# Minibinder variants against a bacterial GNAT family N-acetyltransferase

The target was a bacterial GNAT family N-acetyltransferase: MTEIILTGTTVELRPLQREHSAALVQAAADGQLWNLKVTNVPGPDTVDKYVDIALAGRDAGTMMPFVIVRRDTGGVVGSTRFWKVDRVNRKLEIGHTYLSQSVQKSGVNTEAKLLLLTHAFEVMECVRVQFTTDELNEKSRAAILRLGAVQEGIVRHERIMPDGRKRNSVRFSIIDPEWPQVKAGLLAKLAY

Starting binder: MSDVQAFKRALEELRRQGRDPRRDPLTPEEQEAFARLLAMAVSIRDARTQLRFARALKRLREAFADPSTSPGEVQAIADEMEDLYRRSQ

A model of the two together, with the target as the first chain:
Amino acid sequence: MTEIILTGTTVELRPLQREHSAALVQAAADGQLWNLKVTNVPGPDTVDKYVDIALAGRDAGTMMPFVIVRRDTGGVVGSTRFWKVDRVNRKLEIGHTYLSQSVQKSGVNTEAKLLLLTHAFEVMECVRVQFTTDELNEKSRAAILRLGAVQEGIVRHERIMPDGRKRNSVRFSIIDPEWPQVKAGLLAKLAY
Amino acid sequence: MSDVQAFKRALEELRRQGRDPRRDPLTPEEQEAFARLLAMAVSIRDARTQLRFARALKRLREAFADPSTSPGEVQAIADEMEDLYRRSQ
Repeated sequence: MTEIILTGTTVELRPLQREHSAALVQAAADGQLWNLKVTNVPGPDTVDKYVDIALAGRDAGTMMPFVIVRRDTGGVVGSTRFWKVDRVNRKLEIGHTYLSQSVQKSGVNTEAKLLLLTHAFEVMECVRVQFTTDELNEKSRAAILRLGAVQEGIVRHERIMPDGRKRNSVRFSIIDPEWPQVKAGLLAKLAY
Repeated sequence: MSDVQAFKRALEELRRQGRDPRRDPLTPEEQEAFARLLAMAVSIRDARTQLRFARALKRLREAFADPSTSPGEVQAIADEMEDLYRRSQ
């Protein structure tokens, strides 16, 4: 799968590489994100496996993992990925997203979403982009709805969390005819 | 007159009236002028150029909220926006 860089004005999404392991942990340490029950982020003891899974998915053609870099500092502030990439049906999921606590209210997420969705709909010509988040993650659910995504339902017992909890997940999507309106909303948020 | 120049004029009039664009609501005409600039941004095909245009629009609004910003600085932002749009053709 061809590796790509998505360059914005404040962020750049770069292909995740093994060398990013320390930076990924440092980004998650900002806010101690590994303590959140509704988010699965890399910690010092889990980052090697986290990267292994991401790179294997890239090699298999089912994932495109990124690190999120702030252009003003050059620092890695999180990760995100395309996954469940289906080129036959022209669909994918955006997920495995985390951001350092210090940047969560800075417009970084809005620009990152704009870059990802533009690439998915306008370059990869996707007809569907989906999002899945923990039913208990109220912040993530609200953010996905504000993006203009449509809730499709609850996937009961979608996965078992590290603490043993059987997670219900909420599934959302944006389809290609909706993308122009979603794009305009993201641009308005960045322009206002 | 371009849509960028039209919005710049609307902000100039707002400032002359002593209004604060961060606090006071925009008139329907001012809202329409802003919406036309958003439509320009949406039409830009190059993603990086599109983002630069959107950020410059934010800077243009912020310039009118800062009483120390000169007319030359405002015109420079407007010129940048027009250049970004023109080059996106």

Every structure and outcome below came from computed predictions of the interface, and none was measured.

## Helices 2 and 3 of the binder

Consider Q50F, in helix 3. Relative to the starting binder, which served as the parent sequence, predicted affinity fell sharply. Q50 had rested against target L187, and the mutant could not be placed reliably. A rigid phenyl ring was probably too bulky there.

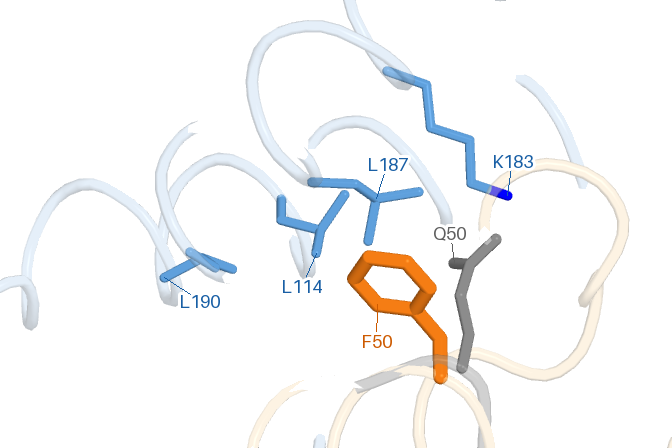
Q50F laid onto the earlier pose, with the old side chain gray, the new one orange and target L114, K183, L187 and L190 blue. The close-ups each come from a single predicted structure, whose polar contacts are dashed; the text follows the consensus of the predictions, so the two can differ.

For R48E, also in helix 3, the computed binding call was essentially unchanged, and the swap was not kept. R48 had sat near the like charge of target R71, whereas E48 formed a salt bridge with it. The contacts did not explain why this brought no gain.

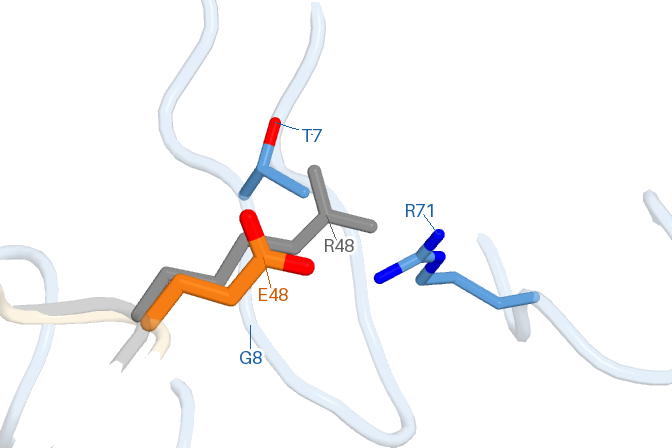
R48E beside target T7, G8 and R71.

In silico, L38A in helix 2 greatly lowered affinity. L38 had leaned on target A188, and the mutant had no dependable pose. Alanine was likely too short to cover that nonpolar patch.

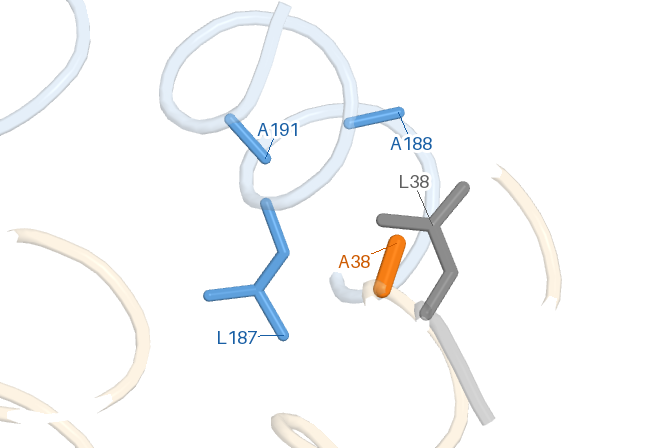
L38A laid onto the earlier pose, with target L187, A188 and A191.

## Along the target's C-terminal helix

With R61Y in helix 3, the binder was predicted to underperform the parent sequence. R61 had lain against target Y192 and hydrogen-bonded to its backbone. The mutant's placement was uncertain, perhaps because tyrosine could not reproduce arginine's flexible, polar reach.

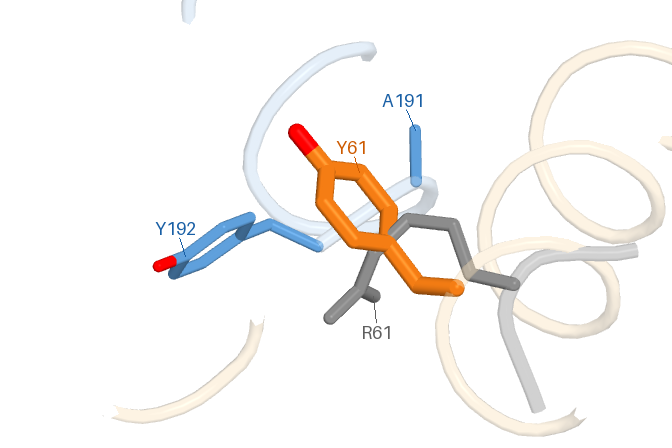
R61Y near target A191 and Y192.

When introduced together into helix 3, A54Y and K58E severely impaired modelled binding. A54 had grazed target L187, L190 and A191, while K58 had lain across target A191 and Y192. No reliable pose remained. Either the added bulk or the reversed charge could have been responsible.

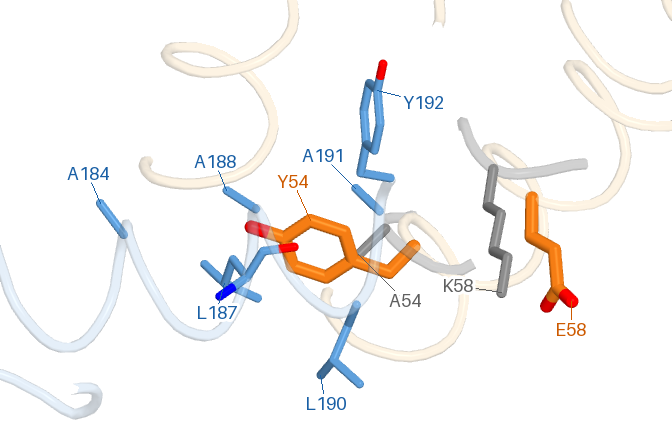
A54Y and K58E laid onto the earlier pose, with target L187, L190, A191 and Y192.

Consider F34I in helix 2 together with R61M in helix 3. Predicted affinity dropped below that of the parent sequence. Both original residues had touched target Y192, and the mutant's pose was uncertain. Losing an aromatic ring or a charged hydrogen-bond donor might have mattered, but the pair did not separate these effects.

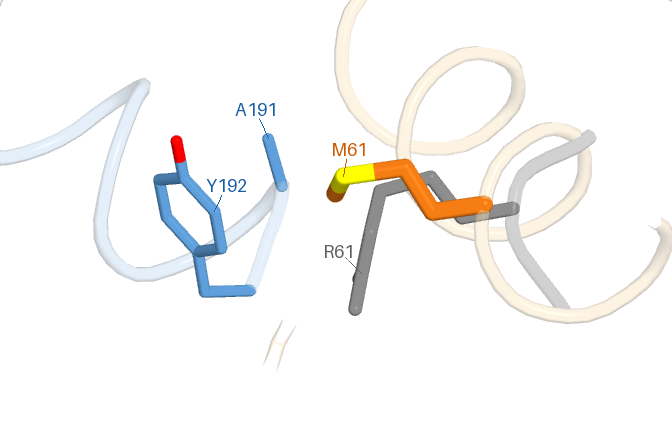
R61M beside target A191 and Y192.

For K58V, the computed call was much weaker binding. The lysine had spanned target A191 and Y192, whereas valine left no trustworthy pose. A short, branched side chain may have lacked the reach, and the positive charge was gone too.

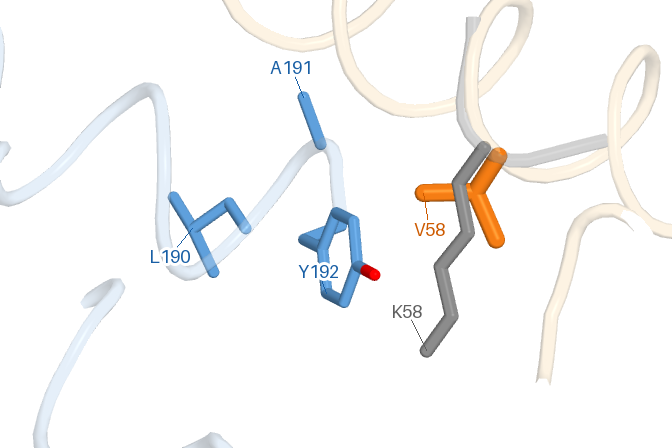
K58V laid onto the earlier pose, with target L190, A191 and Y192.

In silico, K58R raised affinity, and this mutant became the parent sequence. R58 stayed against target A191 and Y192 and added a backbone-to-backbone hydrogen bond with A191. Since that bond did not involve the side chain, arginine may have helped seat the helix while preserving length and charge.

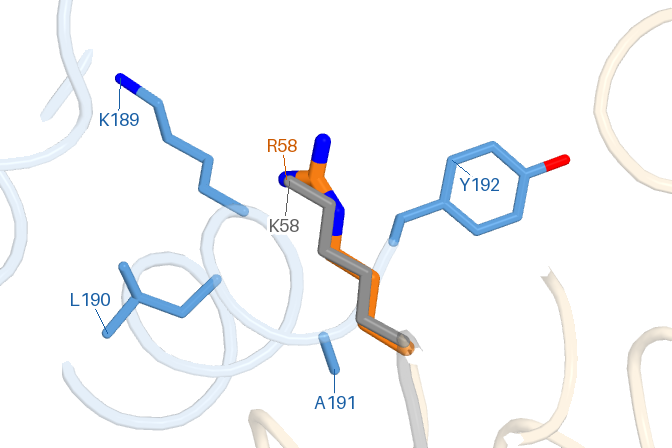
K58R with target K189, L190, A191 and Y192.

With A41F in helix 2, the binder was predicted to fall far behind the parent sequence. A41 had made no consistent target contact, yet the mutant could not be positioned with confidence. The ring may have crowded the interface or the binder's own helices.

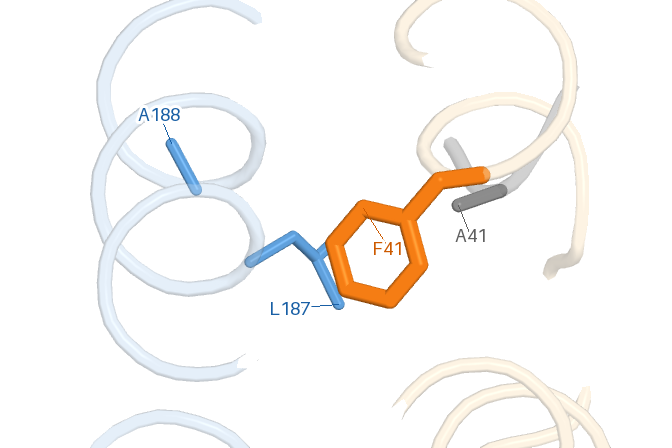
A41F laid onto the earlier pose, near target L187 and A188.

## The nonpolar center and its flanks

When introduced into helix 3, L51I improved predicted binding and was carried forward. In the parent sequence, L51 had touched target G8, E111 and L114. I51 kept E111 and L114 and exchanged G8 for T9, L115 and L190, suggesting a better fit among the target's leucines. The gain came although binder R55 stopped packing against target T9 and binder R61 lost its hydrogen bond to the backbone of target Y192.

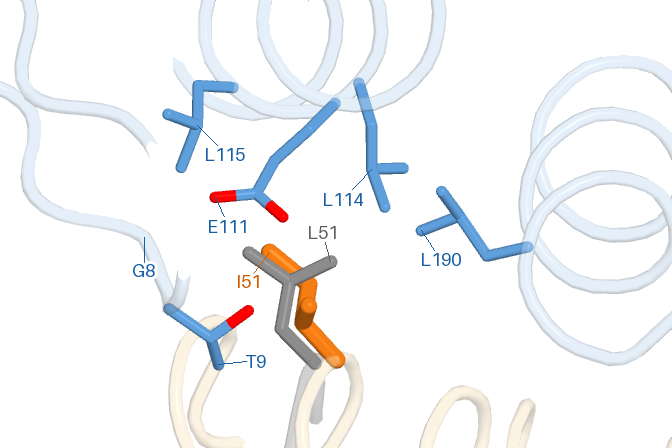
L51I among target G8, T9, E111, L114, L115 and L190.

Consider A41S. Relative to the parent sequence, expected affinity was far lower. Both alanine and serine only brushed target L187, so the contacts offered no explanation. A hydroxyl may have been costly in a tight, nonpolar space.

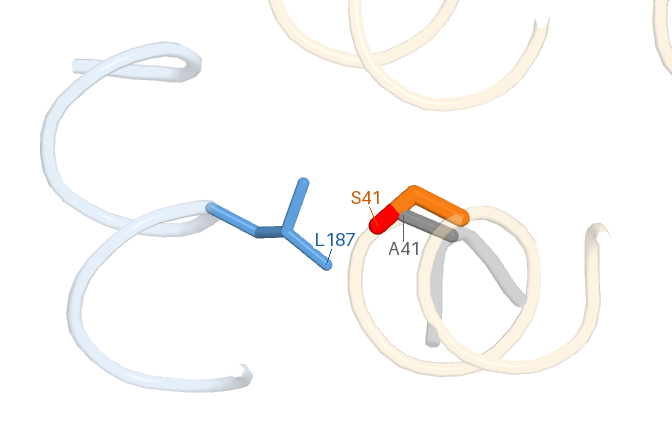
A41S next to target L187.

For L38I, the computed binding call improved, and the swap entered the parent sequence. Where leucine had met target A188, isoleucine also reached A184 and L187, and binder F34 gained contact with target A188. Branching nearer the backbone apparently spread the nonpolar contact along the target helix.

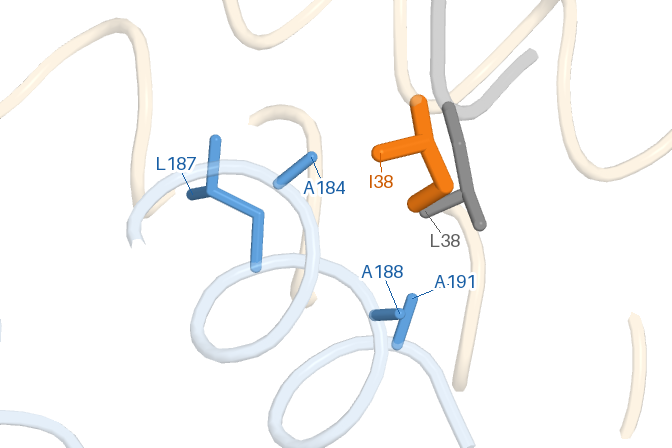
L38I with target A184, L187, A188 and A191.

## The contact face of helix 3

In silico, L57R lowered affinity steeply. Like leucine, arginine touched target A191, and it added hydrogen bonds to the backbone of target A191 and Y192. However, the binder adopted a different pose, so those bonds may have come at the expense of the overall fit.

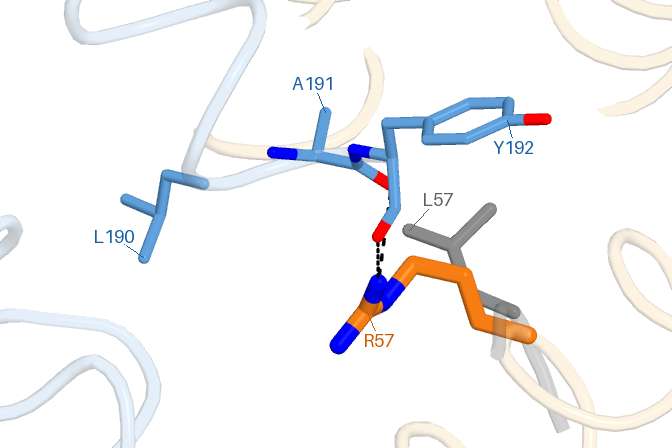
L57R with the old binder laid onto the new pose, beside target L190, A191 and Y192.

With L57M in place, the binder roughly matched the parent sequence in predicted binding, and leucine stayed. Methionine preserved the contact with target A191, while binder R48 gained target G8 and binder A54 gained target L187. Another nonpolar side chain of similar size seemed to serve equally well.

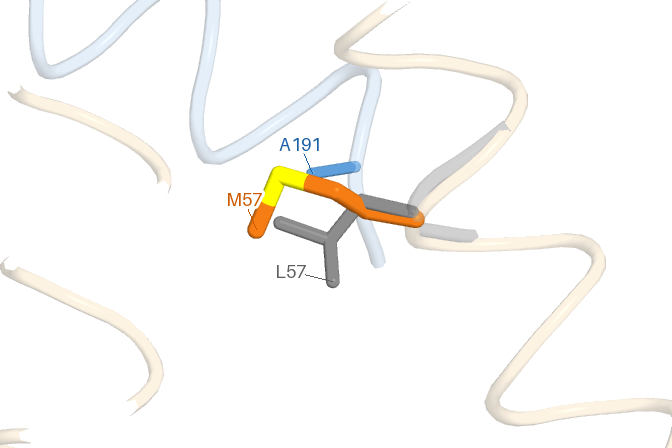
L57M beside target A191.

When introduced into this binder, R52P badly impaired modelled binding. Proline still touched target T9. Binder V42 gained contact with target L187, binder I38 lost it, and binder R48 no longer sat near target R71. Proline lacks a backbone hydrogen-bond donor, so it plausibly distorted helix 3.

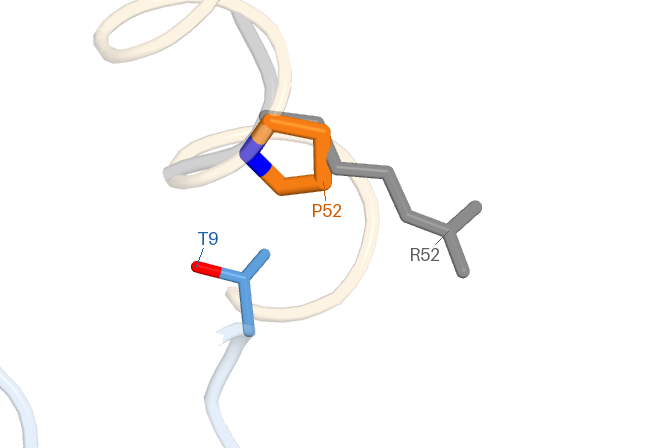
R52P next to target T9.

Consider A54I. Predicted affinity sank far below that of the parent sequence. Isoleucine pressed on target L187, L190 and A191, which alanine had only skimmed, but binder I51 lost target L190. The extra bulk may have wedged the helices apart.

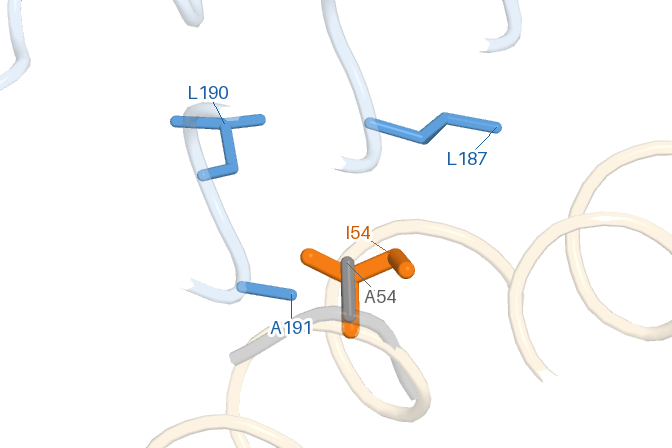
A54I facing target L187, L190 and A191.

For Q50A combined with R55K, the computed call was much stronger binding, and both swaps were kept. A50 only grazed target L187, where glutamine had packed. K55 retained arginine's hydrogen bonds to target T9 and T10 and its salt bridge with target E111. Binder V42 and I44 gained backbone hydrogen bonds to target K183, with V42 also resting against it, while binder F34 lost target A188 and binder I38 lost target L187. This mutant alone could not apportion the credit.

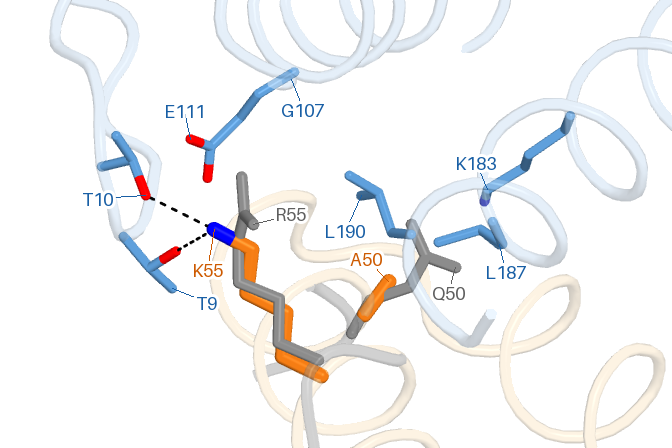
Q50A and R55K with target T9, T10, E111, K183 and L187.

In silico, the reversal K55R left affinity about the same, so lysine stayed. R55 held target T9 and E111 but lacked the hydrogen bond to T10, and binder F34 lost target Y192. Because this mutant still carried A50, it pointed to Q50A as the main source of the preceding gain. The smaller residue probably let the binder's backbone approach target K183.

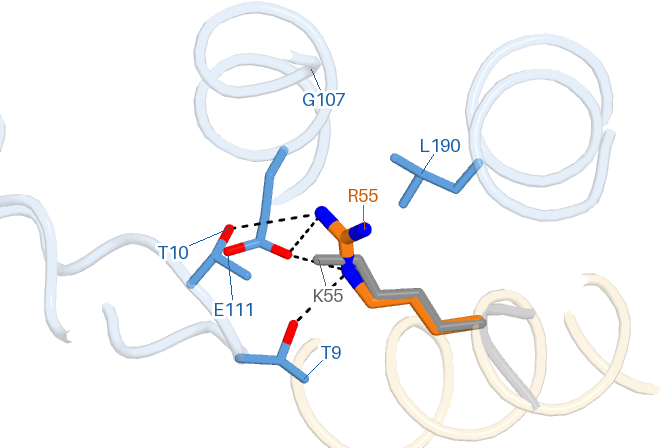
K55R with target T9, T10, G107, E111 and L190.

## The whole interface

The best design carried L38I, Q50A, L51I, R55K and K58R. It had a confidently modelled interface and was predicted to bind far better than the starting binder.

Final binder: MSDVQAFKRALEELRRQGRDPRRDPLTPEEQEAFARLIAMAVSIRDARTAIRFAKALRRLREAFADPSTSPGEVQAIADEMEDLYRRSQ

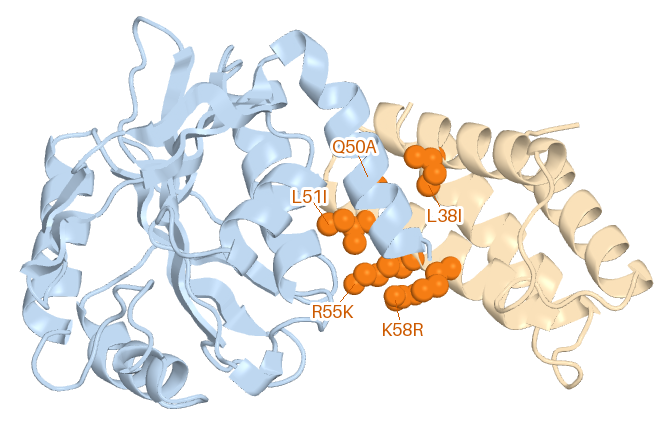
The final complex, with the target pale blue, the binder pale orange and side chains that differ from the start as orange spheres.

The predictions favored branched nonpolar side chains at the center: binder I51 against target L114, L115 and L190, and binder I38 against target A184 and A188. Beside them, alanine was preferred at binder positions 41, 50 and 54, while leucine or methionine suited position 57.

Around that center, they favored long, positive side chains. Lysine or arginine at binder position 55 paired with target E111, and binder R58 and R61 joined F34 in covering target A191 and Y192. The final model also linked the backbone of binder V42 and I44 to target K183, and binder R45 to target E122, though these positions were never varied.

The predictions argued against bulk at binder positions 41, 50 and 54, serine at 41, alanine at 38, proline at 52, arginine at 57, valine at 58 and tyrosine at 61. A new salt bridge or hydrogen bond did not by itself ensure stronger predicted binding, and side chains sized to let the helices sit close appeared to matter more.